Reading a nanobody interface, mutant by mutant

The target is an aminoglycoside phosphotransferase domain-containing protein from Penicillium, possibly just one domain of it. The binder is a nanobody.

Target: MNTESDHVKKIQTVLETANFAHLCSEATKIRQREDSLDVLTCSVNTEKFTSGTCNLVVALTFSDSTQWVARIMLPQDDDDDVAKLLLSEIVSMDFVRSKTTIPVPRIFGHNVSKNDFGFPYLLMEALPGTVLENR

Starting nanobody: DVQLVESGGGVVQPGGSLRLSCVASGYSVSSLSQGWYRQAPGKEREKVAHILRSGTLIYADSAKGRFTISRDESKNTVYLQMNSLRPEDTAAYYCRAINVRAMKDYWGQGTLVTVSS

Predicted structure:
Amino acid sequence: MNTESDHVKKIQTVLETANFAHLCSEATKIRQREDSLDVLTCSVNTEKFTSGTCNLVVALTFSDSTQWVARIMLPQDDDDDVAKLLLSEIVSMDFVRSKTTIPVPRIFGHNVSKNDFGFPYLLMEALPGTVLENR
Amino acid sequence: DVQLVESGGGVVQPGGSLRLSCVASGYSVSSLSQGWYRQAPGKEREKVAHILRSGTLIYADSAKGRFTISRDESKNTVYLQMNSLRPEDTAAYYCRAINVRAMKDYWGQGTLVTVSS
């Protein structure tokens, strides 16, 4: 078994065991609170994703056509290290956004520890030209 | 129409074995991901094992080396073989099926496992 096979296994584990309905529910709650929306639904196409070495990105599409992305950490042997890395990434993105004009996605929510989705994640802005097409 | 029915729980001595069964109806066990979860009194529900559509097996650290998940397509059943049972394995065990494309989770009613001396 090679490194690419292990990477594919990690991706499949997230896609086939995570509770994406829960993720959509949490994202919808945030939007309803922030935008004072009464009726809103959210969906994810788990067949359309991108991946890096340590994470997976999927698009969340809301019924008002707004898109967010979820960055999801792939399974690791050391969960404590994952939480620290993810928190460090959040701080770095917030710093760049506050101190520069570089377009960095806003972070709308996160859960960096054990949670009902099943993996650590960030919910963030979908910037133009960087979002997965969901059709 | 999806139903999951667990069986095989019971009372067993430490070091003993049990095999849990989860009979599925409304879908073929080869078409969805299935797993076993457990919840001890006063604790959060936790993952024990999964079998992905590909047949890939995923185990929690607490289960590795002692528990084996498998499925039998001819009986449309998912199993959890539990060996070397310990008192901390005492919990209600739940079967889960996941339809990723439909974004639906299905859960059984659970079967109780008690490990006591």

The site centers on a helical stretch of the target from K9 to C24, interrupted by a loop at A18 and N19, with further loops nearby. Numbering is sequential along each chain, not by an antibody scheme. All structures and binding effects here are a model's predictions, not measurements.

Each mutant is built on the template, the best design so far. Mutated residues are always the binder's, and the residues they touch are the target's.

S33 in CDR1 hydrogen-bonds to the E16 backbone, and D105 in CDR3 to N19. Does S33K/D105N bind better or worse than the template? Prediction: much worse. The model cannot place the binder reliably. Lysine may crowd the helix, but either mutation could be responsible.

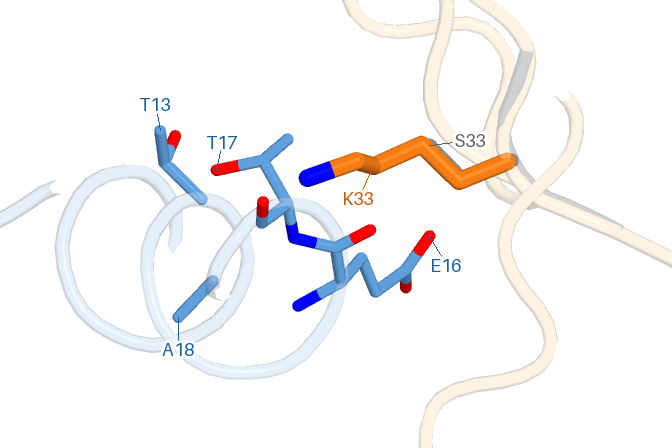
S33K (old side chain gray, new orange) overlaid on the template's pose near target E16 and T17 (blue). Each close-up shows one of several predicted models, with close polar atoms joined by dashes; a bond that most other predictions lack is treated as absent in the text.

L57 grazes K9, R96 hydrogen-bonds to the T17 backbone, and R101 forms a salt bridge with E47. Can you tell whether binding improves with L57Q/R96H/R101A? Prediction: most likely it gets far worse. No dependable pose emerges, perhaps because both arginines' polar contacts are removed together.

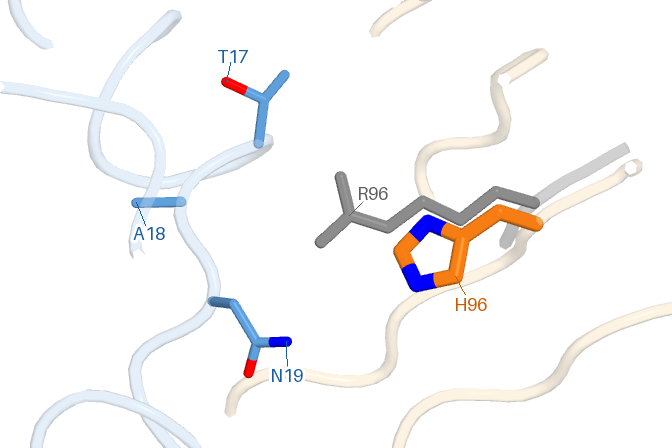
R96H beside target T17, A18 and N19.

V100 in CDR3 rests against L15, E16 and T46. Does V100S disrupt association? Prediction: no, it promotes it. Serine hydrogen-bonds to the L15 backbone, which suggests that a small polar group suits this spot better than valine's methyls. This becomes the template.

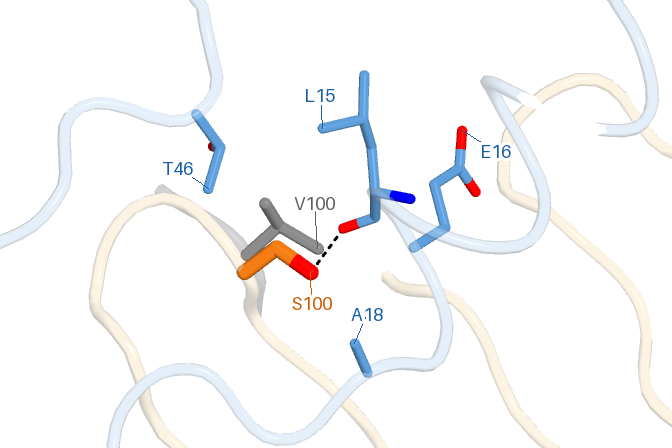
V100S among target L15, E16 and T46.

T56 in CDR2 leans on K9, and D105 bonds to N19. How does binding shift, if at all, with T56N/D105V? Prediction: upward. N56 only brushes K9 and Q12, and V105 brushes N19, while the binder's framework K47 gains a hydrogen bond to the target's G118 backbone. The gain may come from the binder settling differently. Both mutations carry forward.

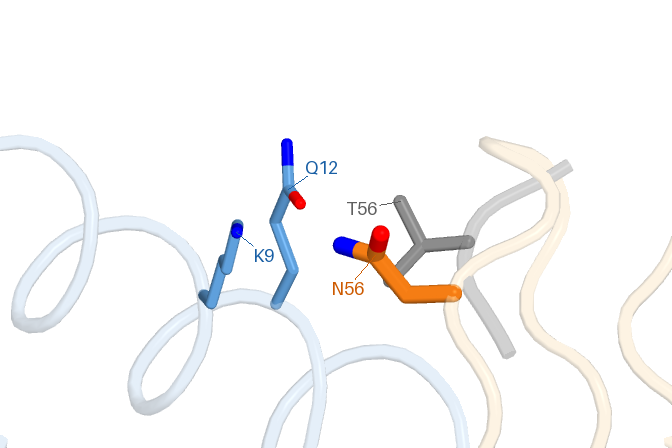
T56N near target K9 and Q12.

R53 lies against E16 and bonds to it through its own backbone, R96 bonds to T17, and R101 pairs with E47. Is R53K/R96K/R101L an improvement or a regression? Prediction: a large regression. K53 keeps its contacts, but K96 hardly reaches T17, and L101 touches E47 with no charge to offer. The binder's K47 also loses its bond to G118. These polar losses probably add up.

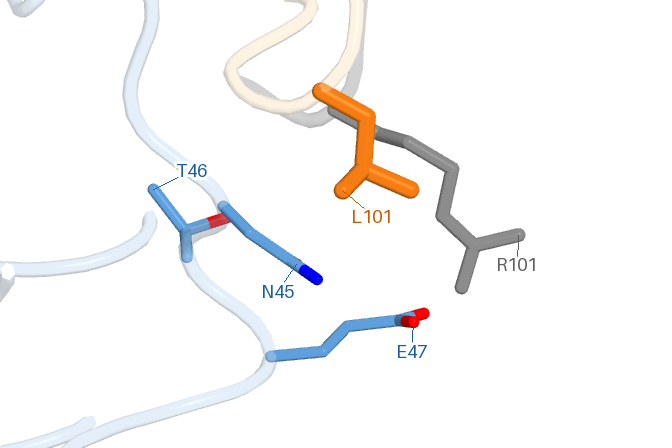
R101L beside target T46 and E47.

N56 lightly touches K9 and Q12. Tighter or looser binding after N56D? Prediction: neither, really. Aspartate sits against K9, the binder's E46 pairs with the target's K114, and the binder's K47 rests on G118. These added contacts bring no clear benefit, so the template stays.

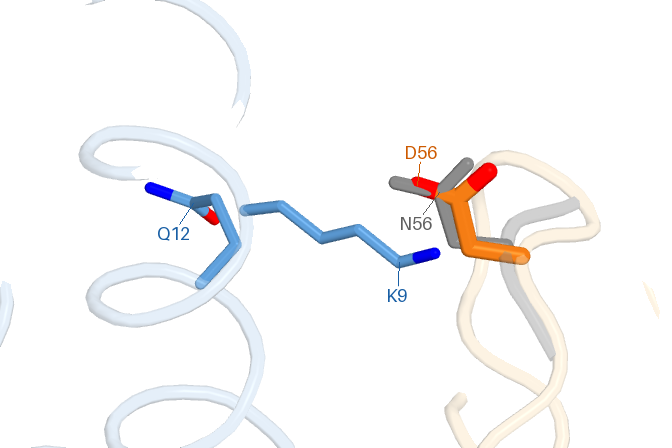
N56D near target K9 and Q12.

S33 touches E16 and bonds to its backbone, L57 has no lasting contact, and I98 rests on T17. Does S33A/L57K/I98V leave binding better or worse? Prediction: better. A33 still touches E16, K57 skims K9, and V98 meets both E16 and T17. Binder residues I58 and K47 settle against K9 and G118, respectively. Smaller side chains may let the helix sit closer, though no mutation is tested alone. This is the new template.

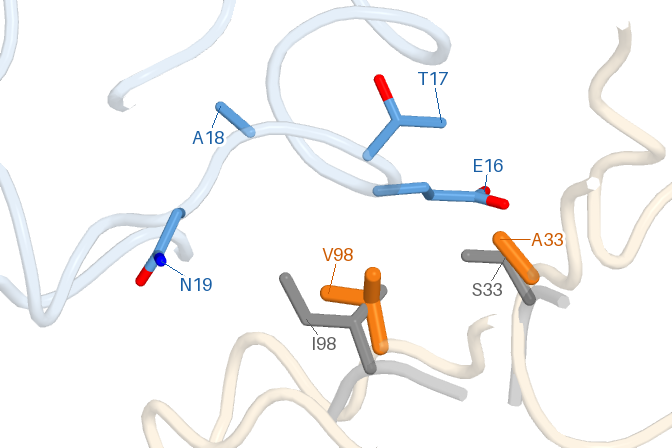
I98V and S33A facing target E16 and T17.

N56 contacts K9, V98 contacts E16 and T17, and V105 contacts N19. Can you say which way binding goes with N56T/V98I/V105I? Prediction: worse, most likely. T56 and I105 keep the same partners, but I98 loses E16, and the binder's M103 loses F20. Extra bulk may nudge CDR3 out of place.

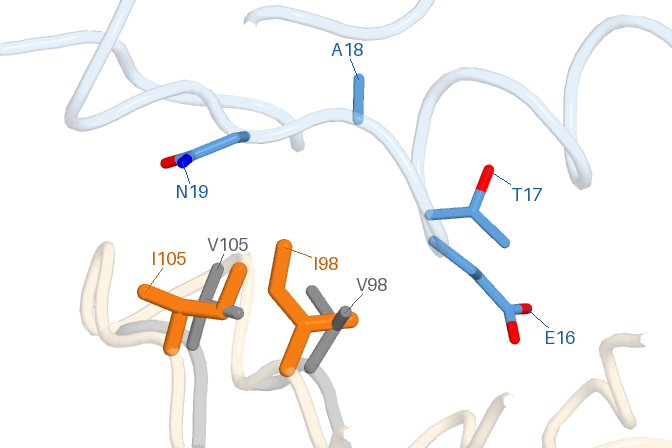
V98I and V105I along target E16, T17 and N19.

V98 sits against E16 and T17. Does V98N disrupt association? Prediction: no, it is about unaffected. Asparagine hydrogen-bonds to the backbone of E16, T17 and A18, and the binder's S100 now touches F20. The new bonds may only repay the cost of taking an amide out of water. Valine stays.

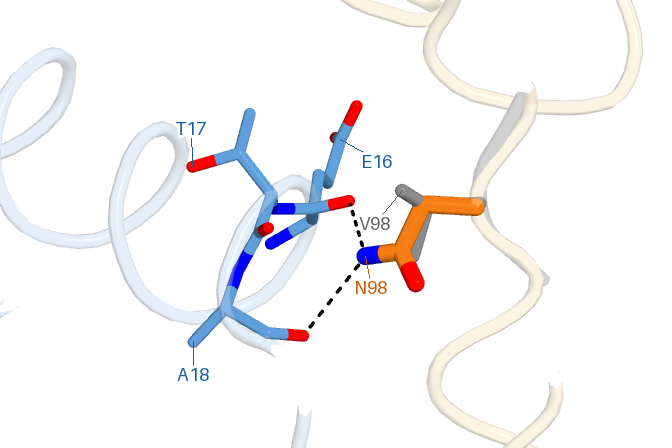
V98N beside target E16, T17 and A18.

S54 has no regular partner, while S100 bonds to the L15 backbone. How does binding shift with S54A/S100M? Prediction: downward. A54 stays clear of the target, and M100 lies against L15 and E16 without the hydrogen bond. The binder's N56 and I58 also lose K9. Position 100 is the likelier cause, given that serine also outperforms valine there.

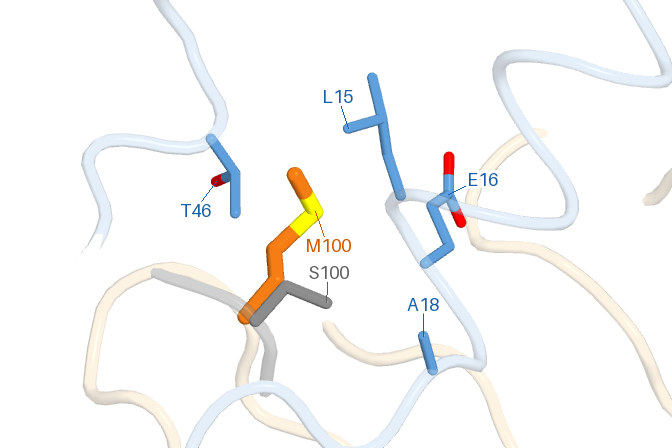
S100M among target L15, E16 and T46.

L52 in CDR2 spans Q12, T13 and E16, and R96 bonds to the T17 backbone. Is L52I/R96L a step forward or back? Prediction: a long step back. I52 misses T13, L96 loses steady contact with the target, and the binder's I58 leaves K9. A salt bridge from binder E46 to target K114 does not compensate. Leucine cannot donate arginine's hydrogen bond, which is plausibly part of the cost.

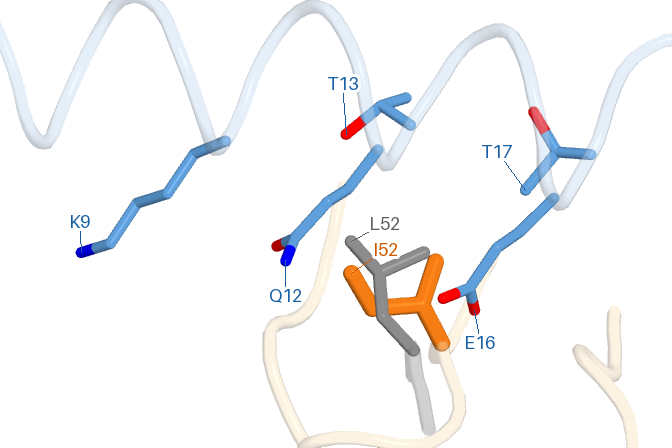
L52I facing target Q12, T13 and E16.

I58 touches K9, and M103 in CDR3 nestles among F20, A21, C24 and S43. Tighter or looser after I58L/M103S? Prediction: much looser. L58 keeps K9 and adds T13, but S103 retains only A21. Leaving this largely nonpolar patch uncovered is the probable cause.

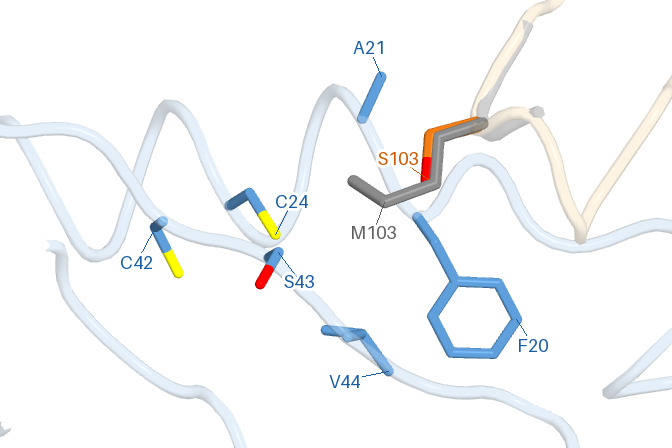
M103S near target F20, A21, C24 and S43.

V98 meets E16 and T17, and V105 meets N19. Is binding better or worse with V98Y/V105Q? Prediction: far worse. Tyrosine stretches from E16 to N19 and bonds to the backbone of A18 and F20, but Q105 scarcely touches N19, and the binder's S100 loses its bond to L15. The ring may make its contacts by displacing the rest of CDR3.

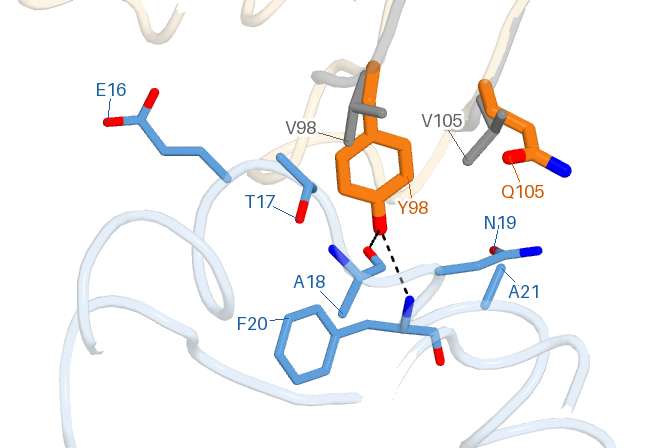
V98Y and V105Q along target E16 to A21.

M103 covers F20, A21, C24 and S43. Can you tell whether M103F helps or hurts binding? Prediction: most likely it hurts. Phenylalanine gains V44 but gives up F20. A rigid ring seems to fit this patch less well than flexible methionine, although both are hydrophobic.

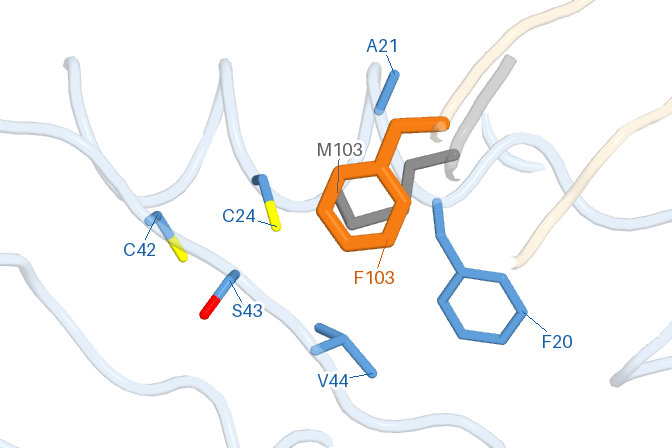
M103F near target F20, C24 and V44.

L52 lies across Q12, T13 and E16, N56 touches K9, and V98 touches E16 and T17. Does L52F/N56I/V98I disrupt association? Prediction: yes, severely. The model finds no convincing placement. Added bulk against the helix could be why, but the mutations cannot be separated.

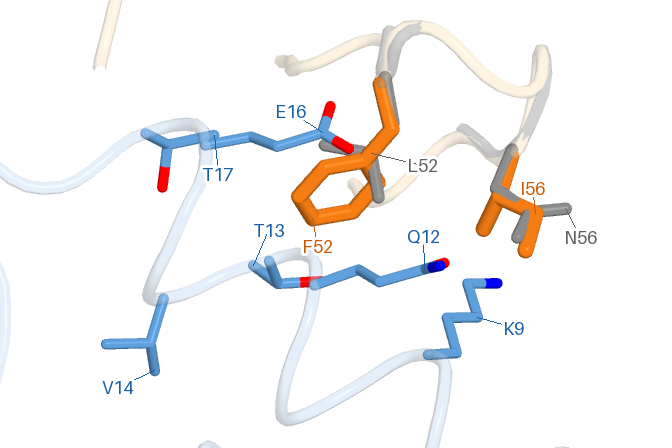
L52F and N56I overlaid on the template's pose near target K9, Q12, T13 and E16.

L52 contacts Q12, T13 and E16, while R53 holds E16 with a salt bridge and a backbone hydrogen bond. How does binding shift with L52I/R53F? Prediction: sharply downward. The pose becomes uncertain. Phenylalanine cannot pair with glutamate's charge, and isoleucine's different branching may add to the trouble.

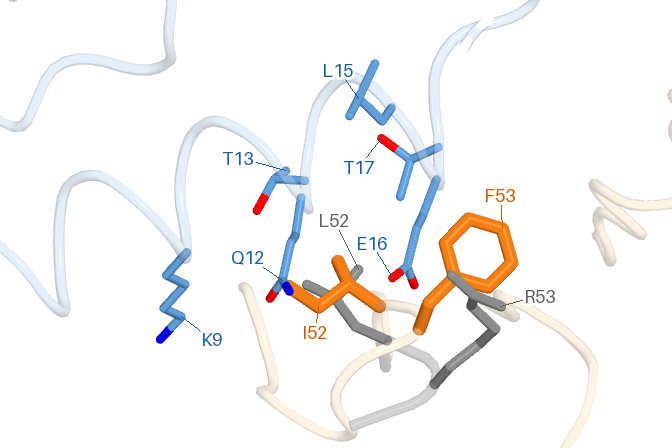
L52I and R53F overlaid on the template's pose near target Q12, T13 and E16.

The best design overall is S33A/T56N/L57K/I98V/V100S/D105V. It is predicted to bind far better than the starting nanobody, with a confidently modelled interface.

Final nanobody: DVQLVESGGGVVQPGGSLRLSCVASGYSVSSLAQGWYRQAPGKEREKVAHILRSGNKIYADSAKGRFTISRDESKNTVYLQMNSLRPEDTAAYYCRAVNSRAMKVYWGQGTLVTVSS

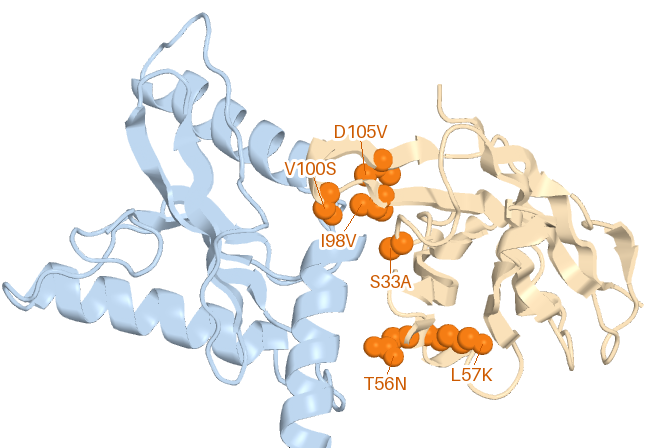
The final complex, with the target pale blue, the binder pale orange and the mutated side chains as orange spheres.

So what does this target want? The predictions favor a close fit around its E16 and T17, supplied by binder A33, H50, L52 and V98. At binder position 98, valine and asparagine do about equally well. Position 100 favors a small hydrogen-bonding side chain facing the L15 backbone, and 103 favors methionine across F20, A21, C24 and S43. Both preferences are backed by single mutations.

The predictions also favor keeping the binder's arginines: R53 for E16, R96 for the T17 backbone and R101 for E47. They and L52 are only ever replaced alongside other mutations, so their individual importance is uncertain. At the edges, asparagine or aspartate at 56 suits K9, helped by I58, while V105 meets N19 and the binder's K47 reaches G118.

The changes to avoid, on these predictions, are added bulk against the central helix, a much smaller or aromatic residue at 103, and the loss of the arginines' polar contacts. Extra contacts alone are no sign of progress, especially when an existing hydrogen bond is lost to make them.